# Designing a nanobody against a RimI-like enzyme

The target is the ribosomal protein S18 acetylase RimI-like enzyme from Microbacteriaceae.

Target sequence: MRIRSGDVSQPAEQQLLRDYFGYRAAAFPQAGGYTVTLPDPSQFDGVRGVFLVVDDDSGVPVGCGGIRMLAPDPARDGGAVRAEVKHVWLDPSTRGRGWAGQLLDALEQSARALGATELVLDTHHTLEAAARLYARTGFVPAEAYNDNPNATRWYRKPLDPPPADQHPDVPGRLEG

Starting nanobody, numbered sequentially along the chain: EVQLVESGGGLVQAGGSLRLSCVASGITDPDSTRAWYRQPPGNERDWVATIEGDDPDYADSVKGRFTVSRDNAKNTLYLQMNSLEPEDTATYYCWDFSSWIWGQGTLVTVSS

Computed backbone of the complex, before any changes:
Amino acid sequence: MRIRSGDVSQPAEQQLLRDYFGYRAAAFPQAGGYTVTLPDPSQFDGVRGVFLVVDDDSGVPVGCGGIRMLAPDPARDGGAVRAEVKHVWLDPSTRGRGWAGQLLDALEQSARALGATELVLDTHHTLEAAARLYARTGFVPAEAYNDNPNATRWYRKPLDPPPADQHPDVPGRLEG
Amino acid sequence: EVQLVESGGGLVQAGGSLRLSCVASGITDPDSTRAWYRQPPGNERDWVATIEGDDPDYADSVKGRFTVSRDNAKNTLYLQMNSLEPEDTATYYCWDFSSWIWGQGTLVTVSS
């Protein structure tokens, strides 16, 4: 299994996203109730976010996931720099291999590299298998951070704080 | 409205046992998946155990020592904690997945 950078505009990534949206729509409790929001490629451009592809041992794309940096929302974020986990999907043939946890770990590392101090995600209560994964990977149920009509469940995961540092411009920072 | 009320916390010596209870009121789904989380002093809230129907799952740090169970007739979630260690010191919170709310917590202090 290999995790690599993806481009949401490319054919393989588009097929993975169609499989993801098909899965979400089929799992939604009311037919036609799931609202598909196509990813904006600019949200995953390496600066505002990252899209990752999972290849199996034969090099076949079998999964994907993304993170995108959220705009500050002091009423809800408590000063955290949030990255949202989006579009996490793995082909059912990969079940039981721990690959979802490895993908989440890679997404977390990408978010840290972009300066995130906290991950958030939303999901639907009918996606029960995901709840066990989120608990084991350090996500904690949280208050809603968005108004996504497809979501009934929200999670957050605090990330390691950046290294402690003094204000770089403060005179006397090195006072004896 | 919907409320979760934890009880059974207290001070206990290492190696001891406690049983926590969480009584739910106003919940319309007595089969709702429920969980215990804990928040050690000065730390973030950590997952402890979940029960889906009668199917429990545990964090590695408590497996074999803690048992989650439920009595749906009383709308009550239980956490039996055995072989307690000082690292188990925390405020313990009940969580209900159907109503998406926390209880107010019950403090457990484990002394050496």

All structures and binding outcomes here are computed predictions, not measurements.

## Step 1: E52N/D57Y

Is E52N/D57Y an improvement over the starting design? Yes, it is a predicted improvement. The starting nanobody has no reliable placement on the target, whereas the variant settles with its CDR2 residue Tyr57 against target Arg136. Nearby, binder Asn52 only brushes target Arg132, Ala135 and Arg136.

An aromatic ring offers arginine a broad surface to lie against, although this step cannot separate the two mutations. Both enter the template, the best design so far, on which the next variant is built.

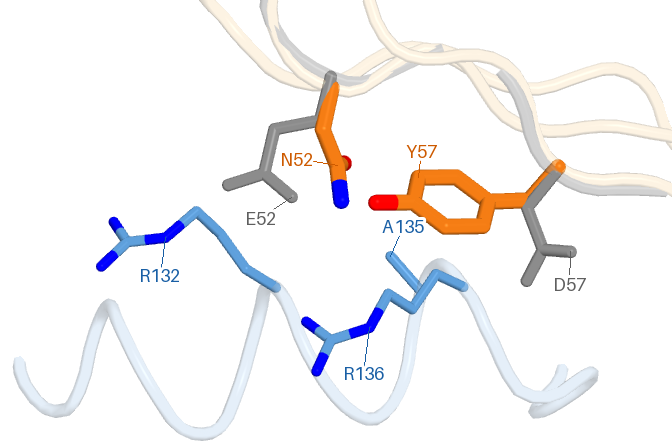
E52N/D57Y near target Arg132, Ala135 and Arg136, with the old binder laid onto the new pose, old side chains gray, new ones orange and target residues blue. These views use one predicted model apiece and draw its polar contacts as dashes; the text goes by what most predictions agree on, which may be fewer bonds.

## Step 2: Y57S

Does Y57S bind less or more avidly than the template? Far less avidly, the model predicts. Binder Tyr57 rests on target Arg136, and with serine there the nanobody finds no dependable pose. Serine keeps a hydroxyl but has no ring, so lost packing is a likely cause.

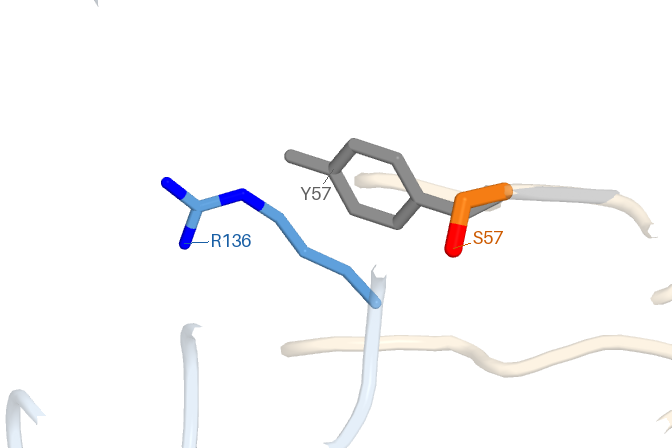
Y57S beside target Arg136, with the variant laid onto the template's pose.

## Step 3: Y57S/W100Q

What is the binding outcome of Y57S/W100Q? A large predicted reduction. In the template, Tyr57 meets target Arg136, while Trp100 in CDR3 lies against target Pro141, Arg153 and Tyr155. Without these rings, the binder's position is uncertain. Y57S is already damaging alone, so the cost of W100Q is unknown.

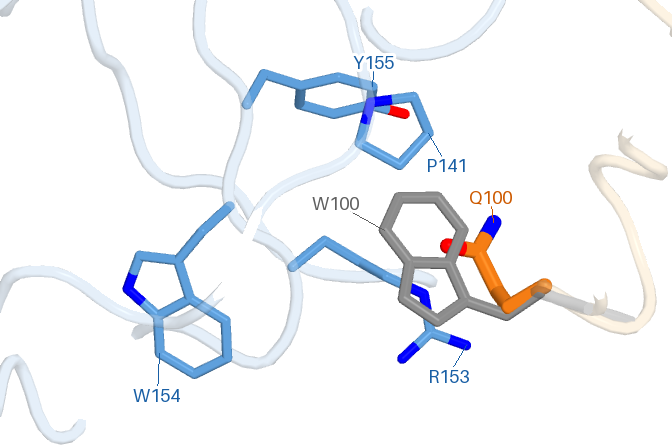
W100Q near target Pro141, Arg153, Trp154 and Tyr155, overlaid on the template's pose.

## Step 4: Y57K/F97Y

How does Y57K/F97Y affect affinity? Predicted affinity falls sharply. The template sets Tyr57 against target Arg136 and its CDR3 residue Phe97 against target Ala135 and Tyr155, but the variant cannot be placed reliably. Lysine may repel the arginine, and the added hydroxyl may crowd position 97. Either mutation could be responsible.

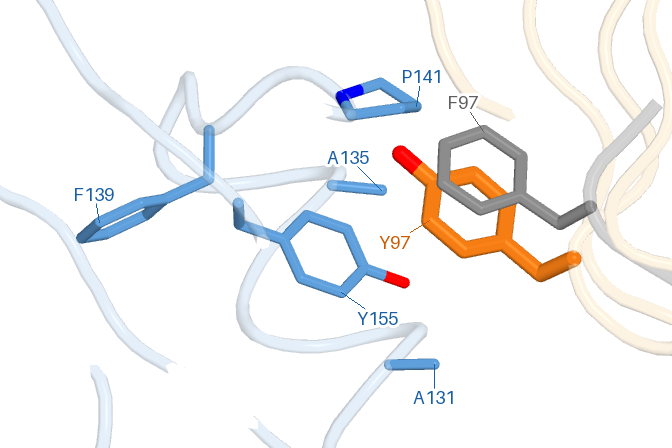
F97Y among target Ala131, Ala135, Phe139, Pro141 and Tyr155.

## Step 5: F97V

Does F97V improve on the template? Yes, predicted binding improves greatly. Binder Phe97 contacts target Ala135 and Tyr155, whereas Val97 sits against target Ala131. Elsewhere, binder Thr33 gains packing with target Arg132, and binder Thr50 with target Arg136.

The smaller hydrophobic side chain plausibly lets CDR1 and CDR2 settle closer to the target helix. Val97 joins Asn52 and Tyr57 in the template.

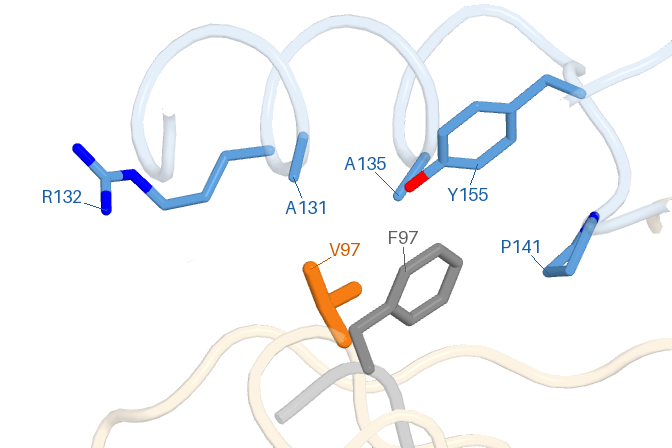
F97V among target Ala131, Arg132, Ala135, Pro141 and Tyr155.

## Step 6: Y57T

Is Y57T expected to bind less or more avidly than the template? Less avidly. Like tyrosine, binder Thr57 lies against target Arg136, and it adds a hydrogen bond to that residue's backbone. Binder Asp55 also gains a salt bridge to the same arginine. These gains do not explain the decline, though the broad ring may simply be worth more.

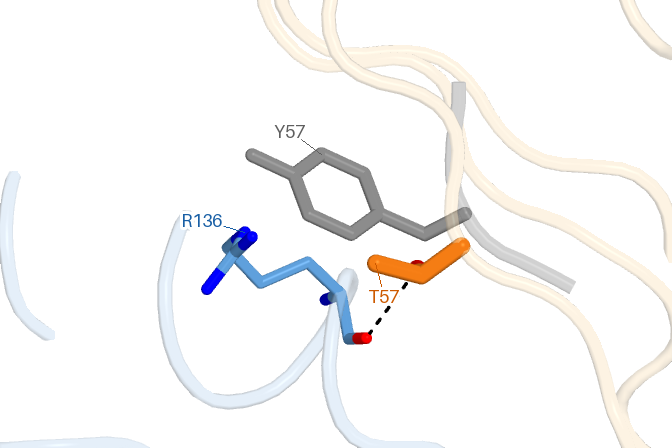
Y57T beside target Arg136.

## Step 7: Y57D/W100Q

What does Y57D/W100Q do to binding? It causes a large computed reduction. Binder Tyr57 covers target Arg136, and binder Trp100 covers target Pro141, Arg153 and Tyr155. With smaller polar residues at both sites, no trustworthy pose emerges. Lost aromatic packing is a reasonable explanation, but the two contributions are not separated here.

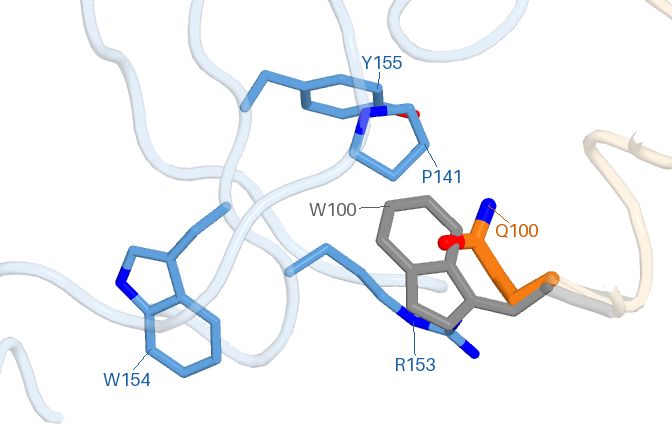
W100Q laid onto the template's pose, near target Pro141, Arg153, Trp154 and Tyr155.

## Step 8: Y57D

What effect does Y57D alone have on affinity? Modelled affinity drops steeply. Restoring the original aspartate removes the ring that rests on target Arg136 and leaves the binder without a clear placement. An opposite charge apparently cannot substitute for that packing, which suggests that Tyr57 matters to the gain in step 1.

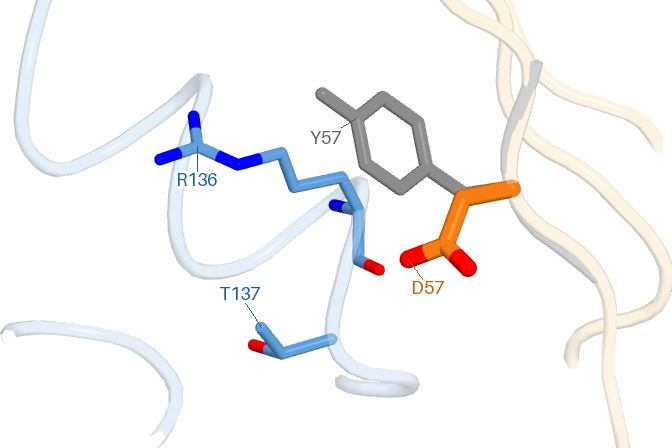
Y57D near target Arg136 and Thr137, overlaid on the template's pose.

## Step 9: T33I/N52I

Is T33I/N52I an improvement over the template? No, it is a predicted setback. In CDR1, Ile33 keeps threonine's contact with target Arg132 and adds target Ala131. Binder Ile52 presses against target Arg132 and Arg136, which asparagine only grazes.

However, binder Thr50 loses its packing with target Arg136, and binder Val97 with target Ala131. The isoleucines may gain their contacts by displacing more useful ones.

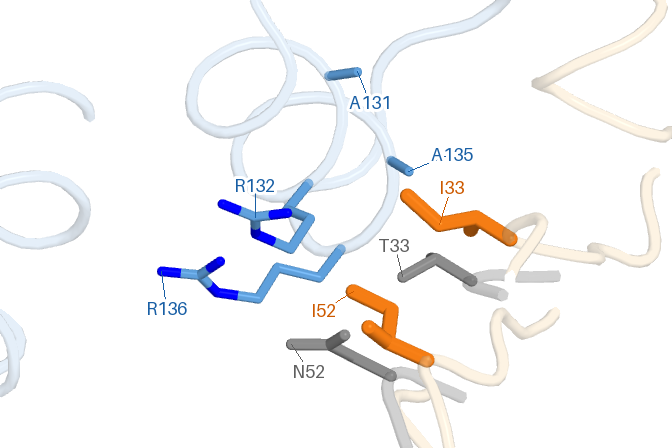
T33I/N52I beside target Ala131, Arg132, Ala135 and Arg136.

## Step 10: Y57R

Does Y57R bind less or more avidly than the template? Far less avidly, by prediction. Where binder Tyr57 lies on target Arg136, arginine yields no convincing pose. Size alone seems insufficient here, and bringing two positive charges together is probably unfavorable.

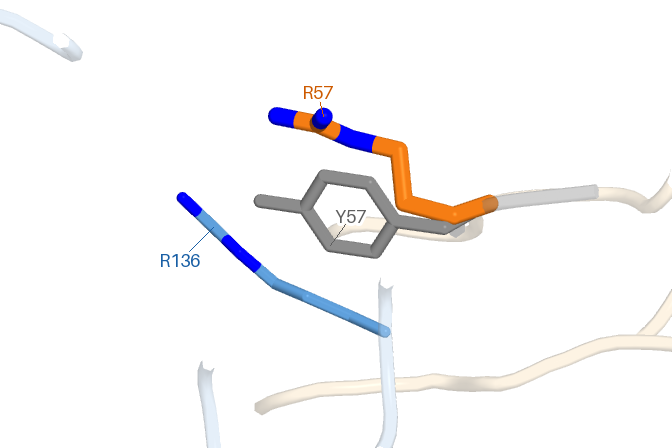
Y57R beside target Arg136.

## Step 11: N52D

What is the binding outcome of N52D? A predicted improvement. Binder Asn52 only skims target Arg132 and Arg136, while Asp52 packs against the first and forms a salt bridge with the second. Aspartate is nearly the same shape as asparagine, so its negative charge is the likely benefit. The template now carries Asp52, Tyr57 and Val97.

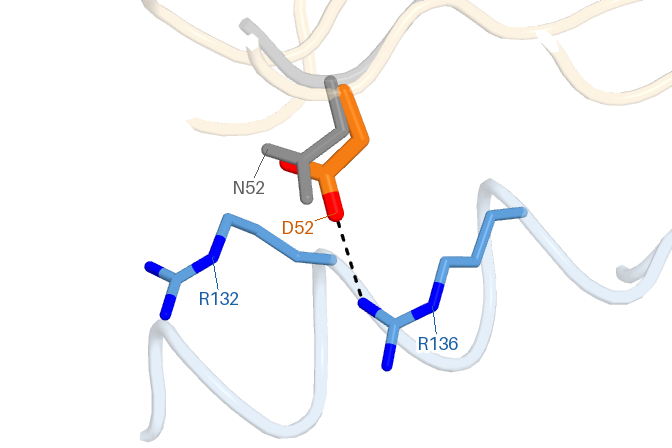
N52D beside target Arg132 and Arg136.

## Step 12: D52H/V97D

How does affinity respond to D52H/V97D? Computed affinity decreases greatly. Binder His52 still meets target Arg132 but lacks the salt bridge to target Arg136. Binder Asp97 trades valine's packing for glancing contact with target Ala131, Arg153 and Tyr155.

Binder Thr33 and Trp95 also lose their packing with target Arg132 and Tyr155, respectively. Removing a paired charge and putting one where valine fits could both contribute.

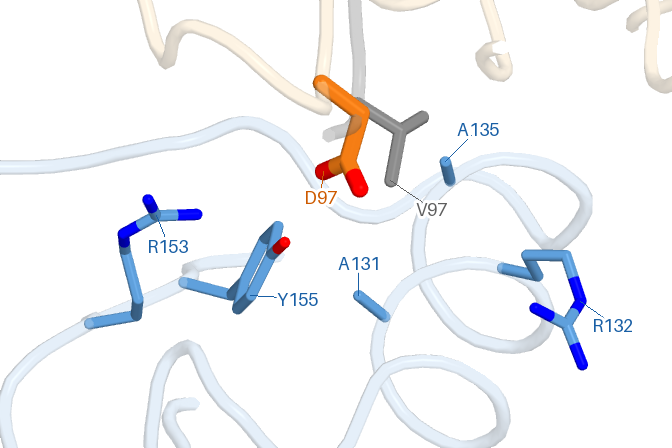
V97D among target Ala131, Arg132, Ala135, Arg153 and Tyr155.

## Step 13: D52E

Does D52E improve on the template? No, predicted binding is about on par. Binder Asp52 packs against target Arg132 and pairs with target Arg136, while the longer Glu52 packs and forms salt bridges with both. The extra contacts bring no clear gain, perhaps because a more flexible side chain costs more to hold still. The template keeps Asp52.

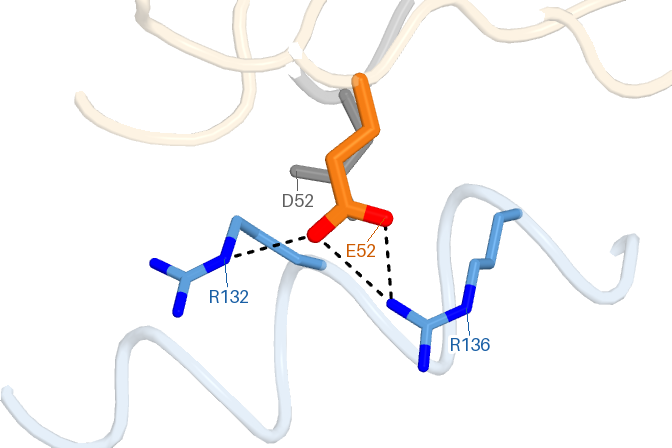
D52E beside target Arg132 and Arg136.

## Step 14: T33D/Y57E

Is T33D/Y57E predicted to bind less or more avidly than the template? Far less avidly. Binder Thr33 and Tyr57 rest on target Arg132 and Arg136, respectively, and with acids at both positions the pose becomes uncertain. Lost packing, or too much negative charge around binder Asp52, may outweigh any attraction to the arginines.

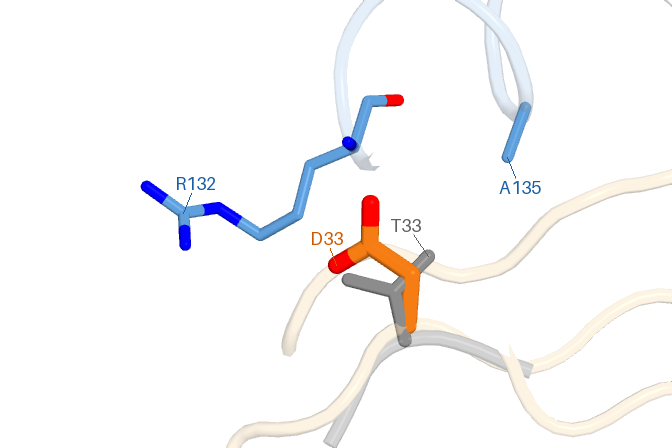
T33D near target Arg132 and Ala135, overlaid on the template's pose.

## Step 15: Y57E

What does Y57E alone do to binding? It brings a predicted reduction. Binder Glu57 keeps contact with target Arg136 and gains a salt bridge to it, as does binder Asp55, but binder Asp52 loses its packing with target Arg132.

Charge pairing again seems a poor exchange for the ring. The loss is milder than in step 14, suggesting that T33D adds harm there.

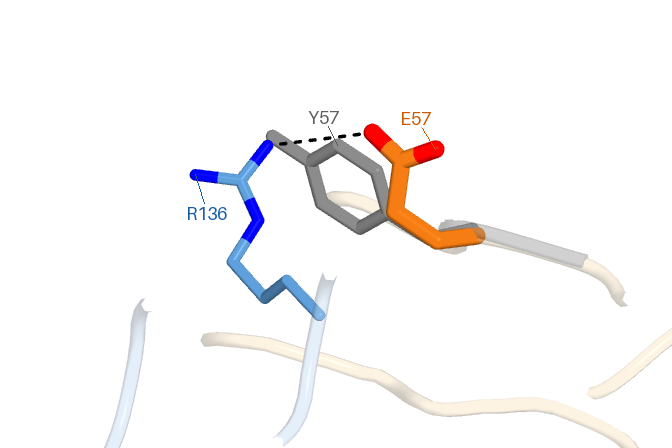
Y57E beside target Arg136.

## Step 16: V97F

What effect does V97F have on affinity? Predicted affinity decreases. Binder Phe97 returns to target Ala135 and Tyr155 in place of valine's contact with target Ala131. Binder Thr33 loses its packing with target Arg132, and binder Trp95 with target Tyr155. This echoes step 5 and suggests that the ring holds neighboring residues off the surface.

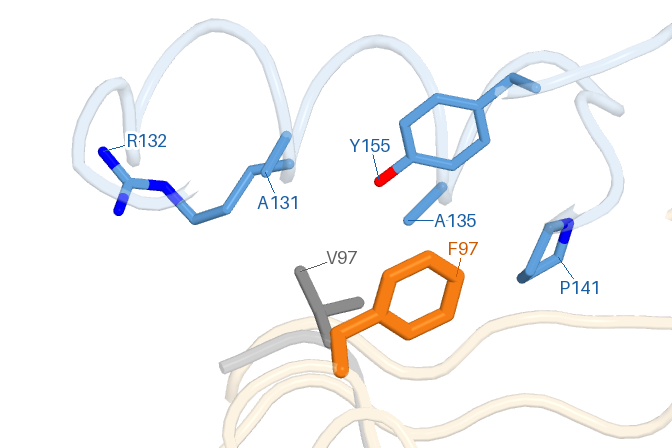
V97F among target Ala131, Arg132, Ala135, Pro141 and Tyr155.

## Step 17: T50H

Is T50H an improvement over the template? No, it is a large predicted setback. In CDR2, Thr50 hydrogen-bonds to the backbone of target Ala135 and nestles against that residue and target Arg136. With histidine, the binder has no reliable placement. The larger ring probably cannot fit this close contact or reproduce the bond.

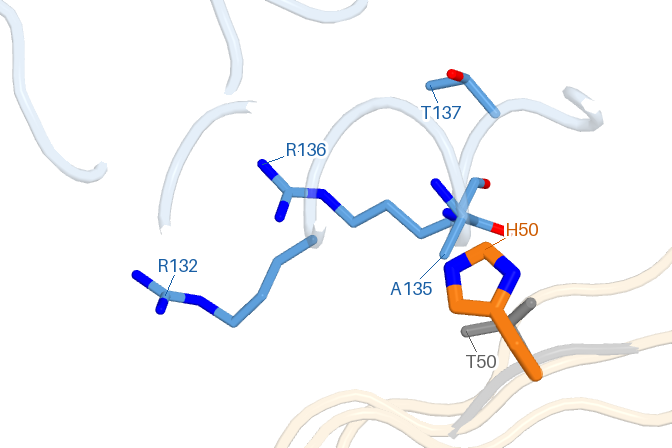
T50H near target Arg132, Ala135, Arg136 and Thr137, overlaid on the template's pose.

## The final design

The best design is the template from step 11, which carries E52D/D57Y/F97V relative to the starting nanobody and is predicted to bind far better.

Final sequence: EVQLVESGGGLVQAGGSLRLSCVASGITDPDSTRAWYRQPPGNERDWVATIDGDDPYYADSVKGRFTVSRDNAKNTLYLQMNSLEPEDTATYYCWDVSSWIWGQGTLVTVSS

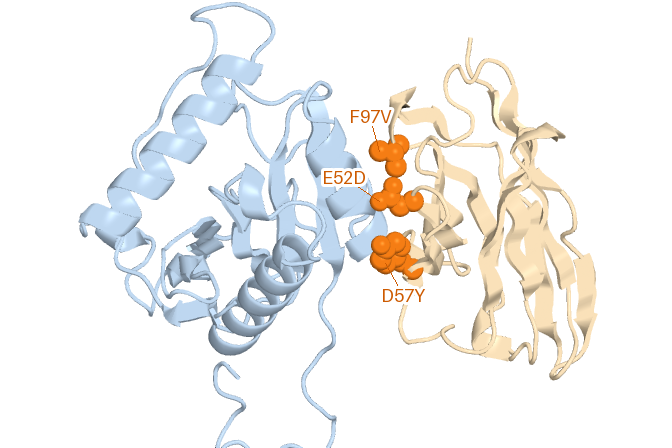
The final complex, with the target pale blue, the binder pale orange and side chains that differ from the start as orange spheres.

## What this target wants from a binder

The predictions favor a close fit along the target helix bearing Ala131, Arg132, Ala135 and Arg136. On the binder, that means tyrosine at 57, an acid of either length at 52, and a compact hydrophobic residue such as valine at 97. Binder Thr50 adds a hydrogen bond to the helix backbone, and binder Thr33 rests on target Arg132.

The confidently modelled final interface also includes an aromatic patch. Binder Tyr37, Trp95, Trp100 and Trp102 gather around target Pro141, with Trp95 and Trp100 also meeting target Tyr155. From the framework, Tyr37 and Trp47 hydrogen-bond to the target backbone, while Glu44 and the backbone of Arg45 engage target Arg156. None of these binder residues is mutated alone, so their importance is inferred from the structure.

The predictions disfavor small polar or charged replacements at binder position 57, especially serine, aspartate and arginine, as well as phenylalanine at 97 and histidine at 50. They favor preserving the fit of the whole surface, since an added salt bridge or hydrogen bond does not reliably make up for lost packing.